Q: The target is small ubiquitin-like modifier 1 (SUMO1): MSETPADNHNGEQEQQQENKDQDQPQSLQLKVKNAEGKEVMFKLKRGTPLRKLMDAYCTREGLPSDGVRFLYDGERINRDSTPQELDMQDQDEIDALVEQTGGCGLF

The starting binder is a nanobody: QLQLVESGGGLVQAGGSMRLSCAASHSLRNRYVGWHRQAPGKQRELVAAIADTVTSYDDSVKGRFTISRDNTKNTVYLQMNSLKVEDTAVYYCARESFSIPGAFYWGQGTQVTVSS

Predicted complex (target, then binder):
């Protein structure tokens, strides 16, 4: 559901001080990549729990919310972790691995 | 899933040097990575650790061992100099989990044997 493309122009300019260590942006973009190499981009604030991204991904892909494992740097992500807590950087990748219901094997 | 593979162990005479490598299947970034060792009949003990640019060492190896990291190769090293028979152990590389505090992903270990 594409929001009305509100004027994305938020008049606050980042307070770019010109110097030194750039503060990390409040938001970042993360790529969610499945086993077939399909990527979906999400933008979220660094303090937002990753469950928001996970749930949005599952909804978008038509998958059950408990049917996908999300890995970052080879480690499973807790739903309550935030990009800031994991020191994620803009454009980082998250692997989405669809759980086989076949752990279970039901027909 | 993250895998760690240690290499570089073997037999060395006391007073000698040896370099261990820990190759990771995924980026280690600046996360906490440690070298641990387990001598026969003893508990596994932390020997050296690196997090970001900060290193730390057990007192028994200070001045003799140096931990370092090459993020372009996803590899952490342990340079061991002035080896002693007491350094004989299986050496393990470990990266701290970011999800479970105090939990680690471990390699399978590499044997270091220091003969007198």
């Amino acid at each position: 559901m594409s929001e009305t493309p509100a004027d994305n122009h938020n008049g606050e300019q980042e307070q770019q001080q010109e110097n030194k260590d750039q503060d990390q942006p409040q938001s970042l973009q993360l790529k969610v990549k499945n086993a077939e190499g399909k990527e979906v981009m999400f933008k979220l604030k660094r303090g937002t729990p990753l469950r928001k991204l996970m749930d949005a991904y599952c909804t978008r892909e038509g998958l059950p919310s408990d049917g996908v494992r999300f890995l970052y740097d080879g480690e499973r992500i807790n739903r309550d972790s935030t990009p800031q807590e994991l020191d994620m950087q803009d454009q980082d990748e998250i692997d989405a691995l669809v759980e086989q219901t076949g752990g279970c094997g039901l027909f | 899933q993250l895998q760690l593979v240690e290499s570089g162990g073997g037999l060395v005479q006391a007073g000698g040097s040896m370099r261990l490598s820990c190759a990771a299947s995924h980026s280690l970034r600046n996360r906490y990575v440690g070298w641990h060792r387990q001598a026969p009949g003893k508990q596994r003990e932390l020997v050296a650790a690196i997090a970001d640019t900060v290193t730390s060492y057990d007192d028994s190896v200070k001045g003799r061992f140096t931990i370092s990291r090459d993020n372009t190769k996803n590899t952490v090293y342990l340079q061991m100099n002035s080896l002693k028979v007491e350094d004989t152990a299986v050496y393990y590389c470990a990266r701290e989990s970011f999800s479970i505090p105090g939990a680690f992903y471990w390699g399978q270990g590499t044997q270091v044997t220091v003969s007198s």

Where do they meet?

A: The site centers on the target loop from Y72 to N78, with nearby D92 and the helix residue L86. Target D73, E75 and D92 make it acidic. The nanobody reaches it with CDR1, CDR3 and framework residue L2. Numbering runs sequentially along each chain and follows no antibody scheme. Every structure and outcome here is a computed prediction, and none is an experimental measurement.

Q: Each variant mutates the best nanobody so far, which we can call the template. What does H26G do?

A: H26, in CDR1, rests against target D73 and G74. With glycine there, predicted binding is reduced. The variant has no reliable pose, but losing the ring plausibly removes a contact surface and loosens the loop.

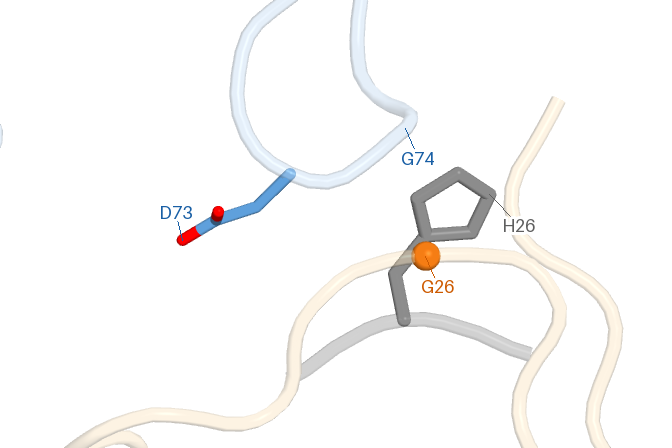
H26G beside target D73 and G74, with the old side chain in gray, the new residue in orange and the target's residues in blue. These views use one predicted model apiece and draw its polar contacts as dashes; only those that persist from model to model count as bonds in the text.

Q: What about S99Y, in CDR3?

A: S99 hydrogen-bonds to target E75 through both backbone and side chain, and also to the backbone of target R76. Predicted affinity is much lower with tyrosine. Its contacts are uncertain, though a large ring probably cannot fit where the small hydroxyl does.

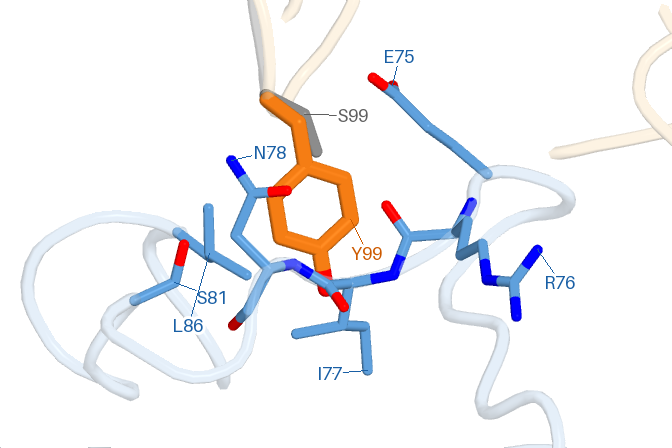
S99Y overlaid on the template's pose, near target E75 to N78, S81 and L86.

Q: And S99T at the same position?

A: It replaces the same serine next to target E75 and R76, this time keeping a hydroxyl. Predicted binding is reduced, though less than with tyrosine. No dependable pose emerges, but the two variants suggest that space is tight even for an added methyl group.

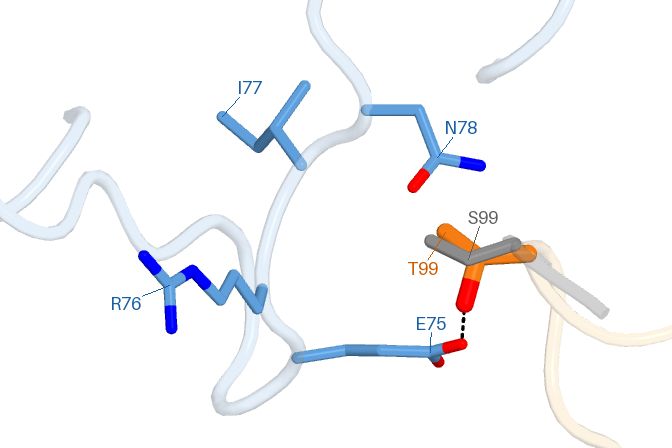
S99T with target E75, R76, I77 and N78.

Q: How does R29I fare?

A: R29, in CDR1, forms salt bridges with target D73 and D92, hydrogen-bonds to target Y72, and lies against Y72 and D73. Isoleucine gives far lower predicted affinity. Its placement is unresolved, but a hydrocarbon side chain can supply neither the charge pairs nor the hydrogen bond.

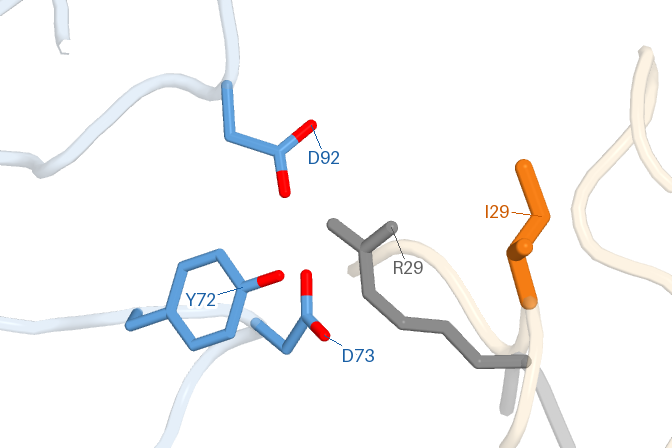
R29I with target Y72, D73 and D92.

Q: What happens with R31S+S99G+Y105N?

A: R31 hydrogen-bonds to the backbone of target L86, S99 bonds to target E75 and R76, and Y105 leans on target E75. Together the mutations greatly reduce predicted binding and leave no trustworthy pose. All three shorten a contacting side chain, so the blame cannot be assigned to one.

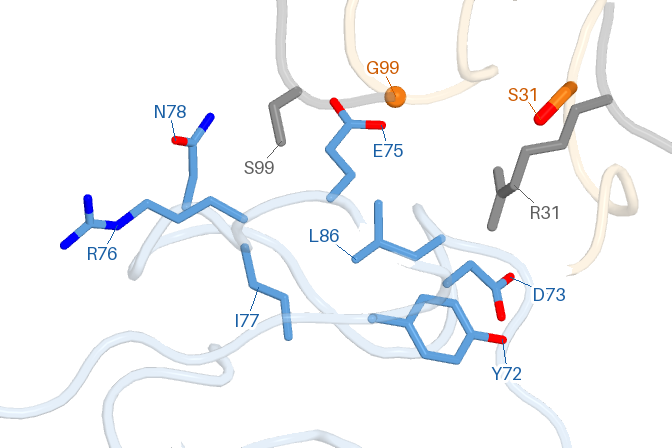
S99G and R31S overlaid on the template's pose, with target residues including D73, E75, R76 and L86.

Q: What about S97D?

A: S97, in CDR3, hydrogen-bonds to target E75. Predicted binding is sharply reduced. The new geometry is uncertain, but aspartate would replace a hydrogen-bond donor with a negative charge beside that glutamate, so repulsion is a likely cause.

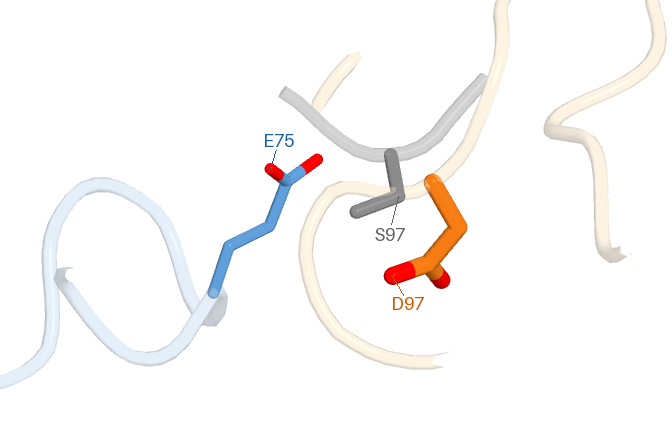
S97D with target E75.

Q: How does R29N compare with the template?

A: It replaces the arginine that engages target Y72, D73 and D92 with a shorter, neutral amide. Predicted affinity is again much lower, with no settled pose. Since isoleucine and asparagine both do poorly, the position probably needs arginine's charge, its reach, or both.

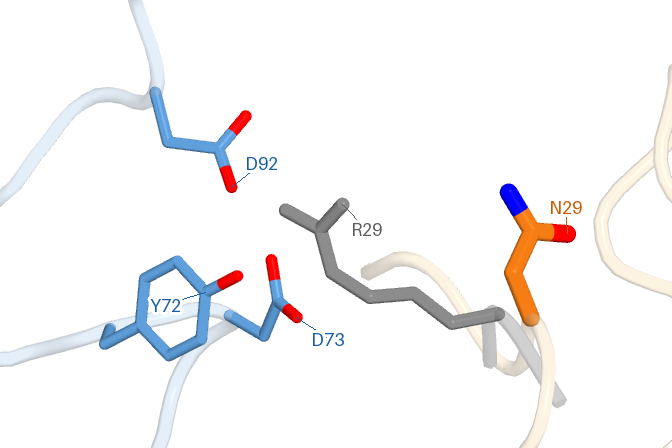
R29N overlaid on the template's pose, near target Y72, D73 and D92.

Q: What does A51E do?

A: A51 sits in CDR2 and has no consistent contact with the target. Predicted binding is improved, and A51E becomes part of the template. The glutamate makes no consistent contact either, so direct interactions at this position do not explain the gain.

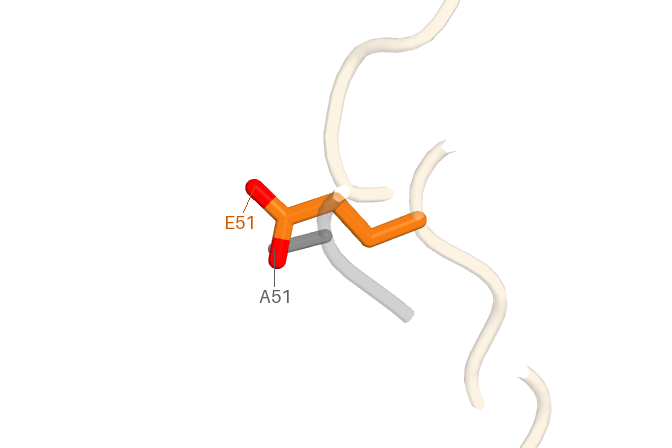
A51E, with no target residue close enough to draw.

Q: On that template, what about H26G+R31Y+F98R?

A: H26 touches target D73 and G74. R31 now has a salt bridge to target D73 as well as its bond to L86. F98 nestles against target Y72, E75 and L86, with a backbone hydrogen bond to E75. This variant has far lower predicted affinity and cannot be placed reliably. H26G is unfavorable alone, but each mutation's share here is unknown.

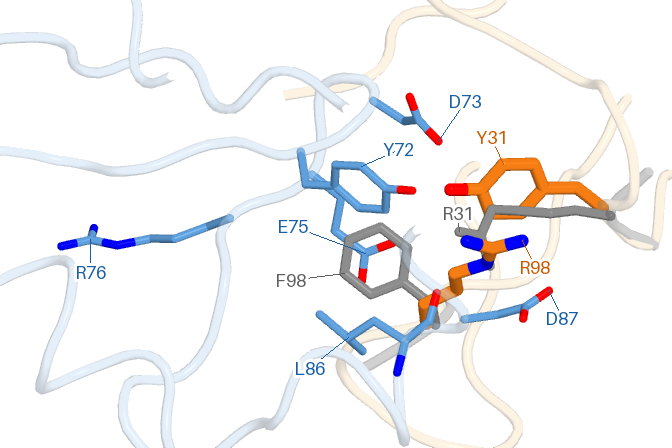
F98R and R31Y overlaid on the template's pose, with target residues including Y72, D73, E75 and L86.

Q: And D52G?

A: D52, also in CDR2, makes no steady contact with the target. Predicted affinity is higher, so the template now carries A51E+D52G. The glycine gains no contact, and binder R31 loses its hydrogen bond to target L86. Altered loop flexibility or charge might help, but the contacts do not account for the result.

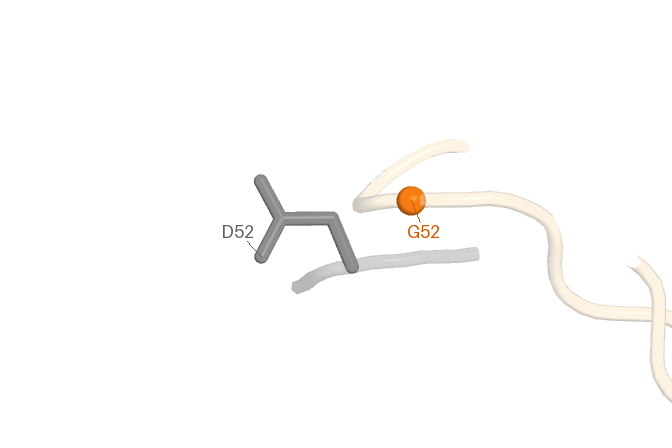
D52G, with no target residue near enough to show.

Q: What does S27R do?

A: S27, in CDR1, only grazes target D73. Predicted binding is essentially unchanged, and the template keeps its serine. The arginine does form modelled salt bridges with target D73 and D92. The cost of ordering a flexible side chain and stripping its water may cancel their benefit.

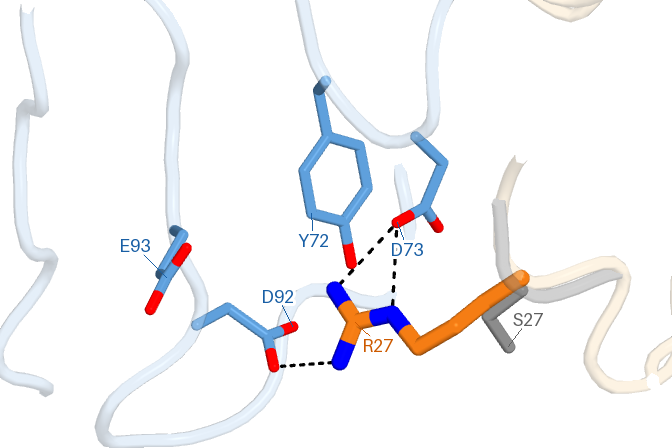
S27R with target Y72, D73, D92 and E93.

Q: What about F98K?

A: The F98 ring lies against target Y72, E75 and L86. With lysine, predicted binding is greatly reduced. There is no clear pose, but a flexible, charged chain seems a poor substitute for a flat ring beside tyrosine and leucine.

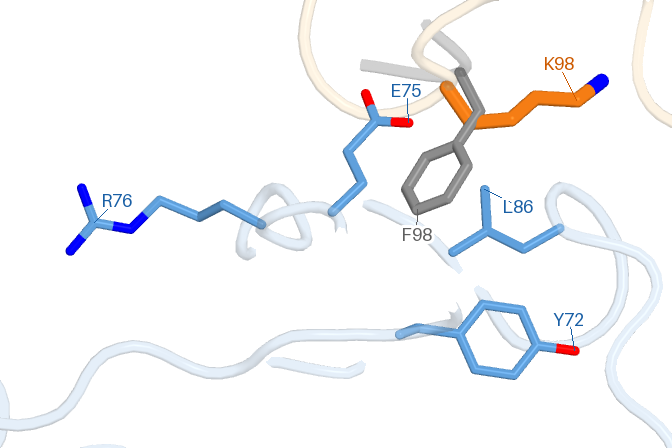
F98K overlaid on the template's pose, near target Y72, E75, R76 and L86.

Q: And F98A?

A: This trims the same side chain, which touches target Y72, E75 and L86, to a methyl group. Predicted affinity is much lower. Alanine keeps the backbone hydrogen bond to target E75 but loses the packing. Binder R31 trades its salt bridge with target D73 for a bond to the L86 backbone, and binder S99 loses a backbone bond that the template makes to target N78. The ring therefore appears to supply contact surface and to help position its neighbors.

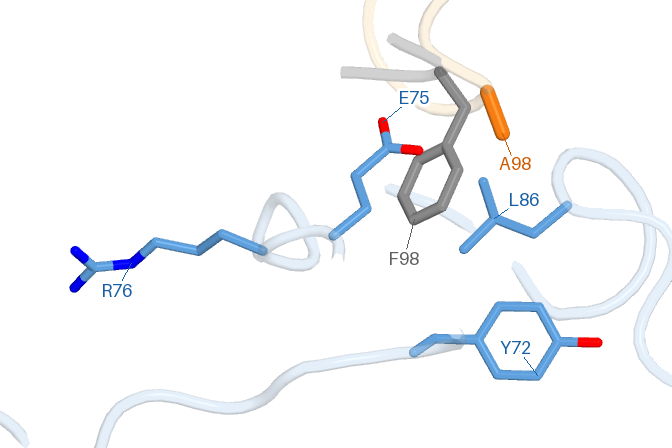
F98A with target Y72, E75, R76 and L86.

Q: How does R31H+F98R+S99T fare?

A: R31 pairs with target D73, F98 sits against target Y72, E75 and L86, and S99 bonds to target E75, R76 and N78. The combination strongly reduces predicted binding, and its contacts are unresolved. That fits the single mutations at 98 and 99, while revealing little about R31H itself.

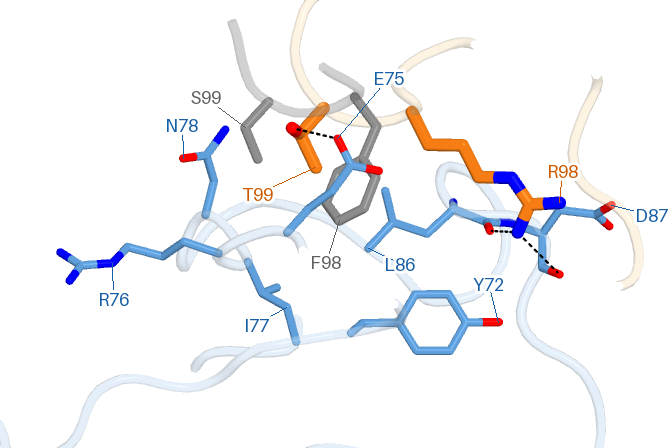
F98R and S99T with target residues including Y72, E75, R76, N78 and L86.

Q: What about R95H?

A: R95, in CDR3, forms a salt bridge with target E75 and a hydrogen bond to the backbone of target D73. Histidine leaves predicted affinity far lower. The pose is uncertain, but a shorter, mostly neutral side chain is unlikely to maintain both interactions.

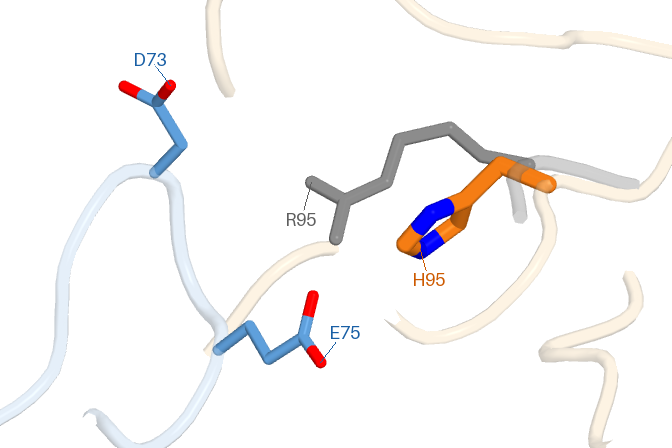
R95H overlaid on the template's pose, near target D73 and E75.

Q: What happens with S27W+F98I+Y105V?

A: S27 brushes target D73, while F98 and Y105 both rest on target E75, with F98 also reaching target Y72 and L86. Predicted binding is greatly reduced, and no reliable arrangement emerges. Branched aliphatic residues may replace the two rings poorly, though the bulky tryptophan could also contribute.

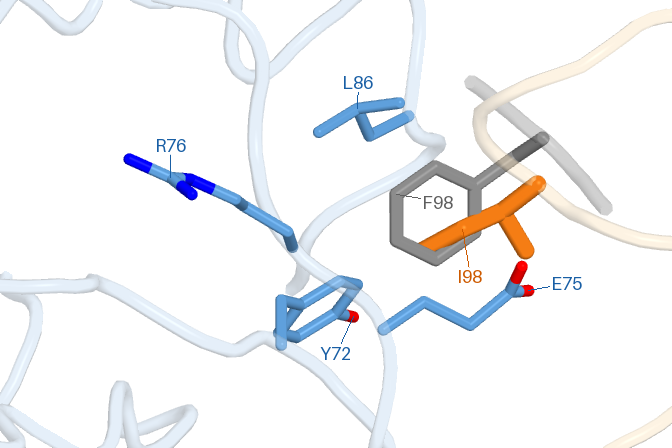
F98I with target Y72, E75, R76 and L86.

Q: And S27R+N30R+Y105F?

A: S27 has its light contact with target D73, N30 in CDR1 has no regular partner, and Y105 lies on target E75. Predicted binding is improved, and all three mutations enter the template. R27 only skims target D73 and D92, R30 makes no steady contact, and F105 still rests on target E75. Extra positive charge near an acidic site may help, but S27R alone is neutral in effect and neither other mutation is isolated, so the credit belongs to the set.

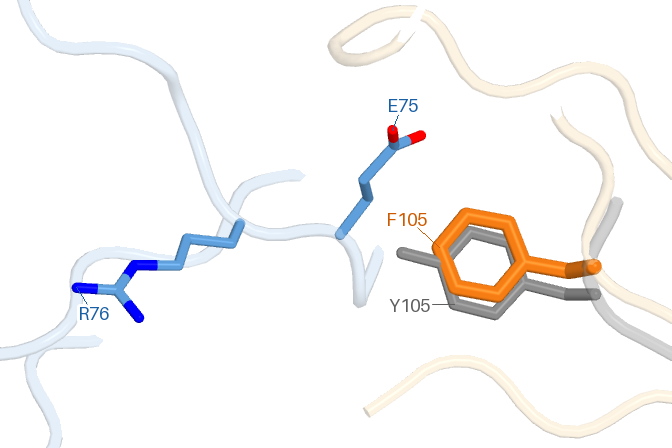
Y105F with target E75 and R76.

Q: What does F105G do?

A: F105 holds its ring against target E75. Without the ring, predicted affinity is much lower. Glycine has no lasting contact, binder R31 stops packing against target D73, and binder S99 loses its backbone bond to target N78. As at position 98, the ring seems to support the surrounding interface.

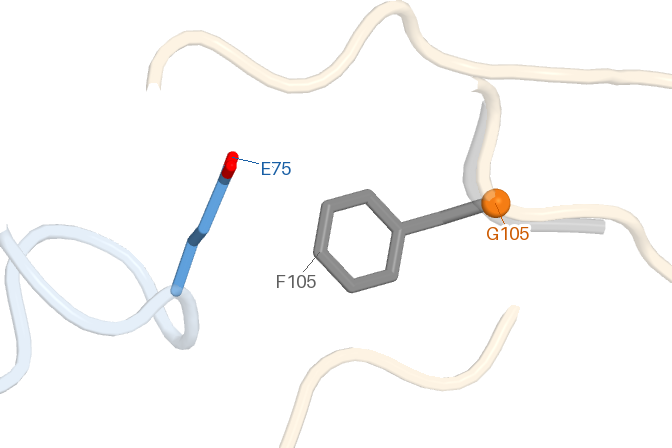
F105G with target E75.

Q: Which design is best overall?

A: The template carrying S27R+N30R+A51E+D52G+Y105F. Its predicted binding is greatly improved over the start, and its interface is modelled with confidence. Its sequence is: QLQLVESGGGLVQAGGSMRLSCAASHRLRRRYVGWHRQAPGKQRELVAAIEGTVTSYDDSVKGRFTISRDNTKNTVYLQMNSLKVEDTAVYYCARESFSIPGAFFWGQGTQVTVSS

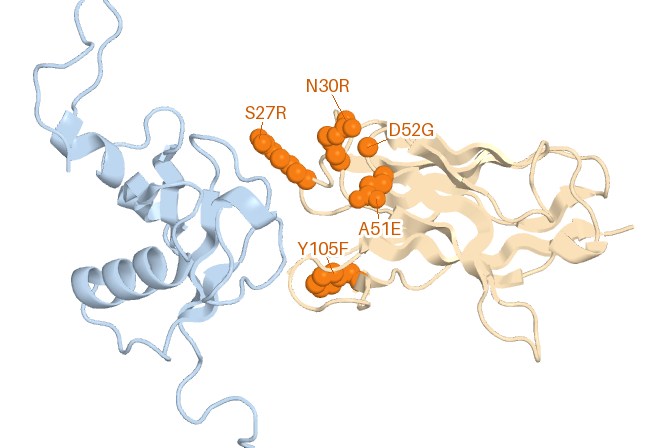
The whole final complex, with the target in pale blue, the binder in pale orange and side chains that differ from the start as orange spheres.

Q: What does this target want from a binder?

A: The predictions favor long, positive side chains that meet its acidic residues: binder R29 with target D73 and D92, and binder R95 with target E75. Binder R31 also pairs with target D73, though it is never varied alone. Around target E75, they favor small serines at binder positions 97 and 99 for hydrogen bonding, and aromatic rings at 98 and 105 for packing. Binder H26 and L2 complete the contact at target G74.

They disfavor a negative charge at 97, extra bulk at 99, shorter neutral residues at 29 or 95, and removal of the rings at 26, 98 or 105. The predicted gains come from variants that preserve this core chemistry and mostly alter positions with little direct contact, and a new salt bridge alone does not guarantee higher predicted affinity.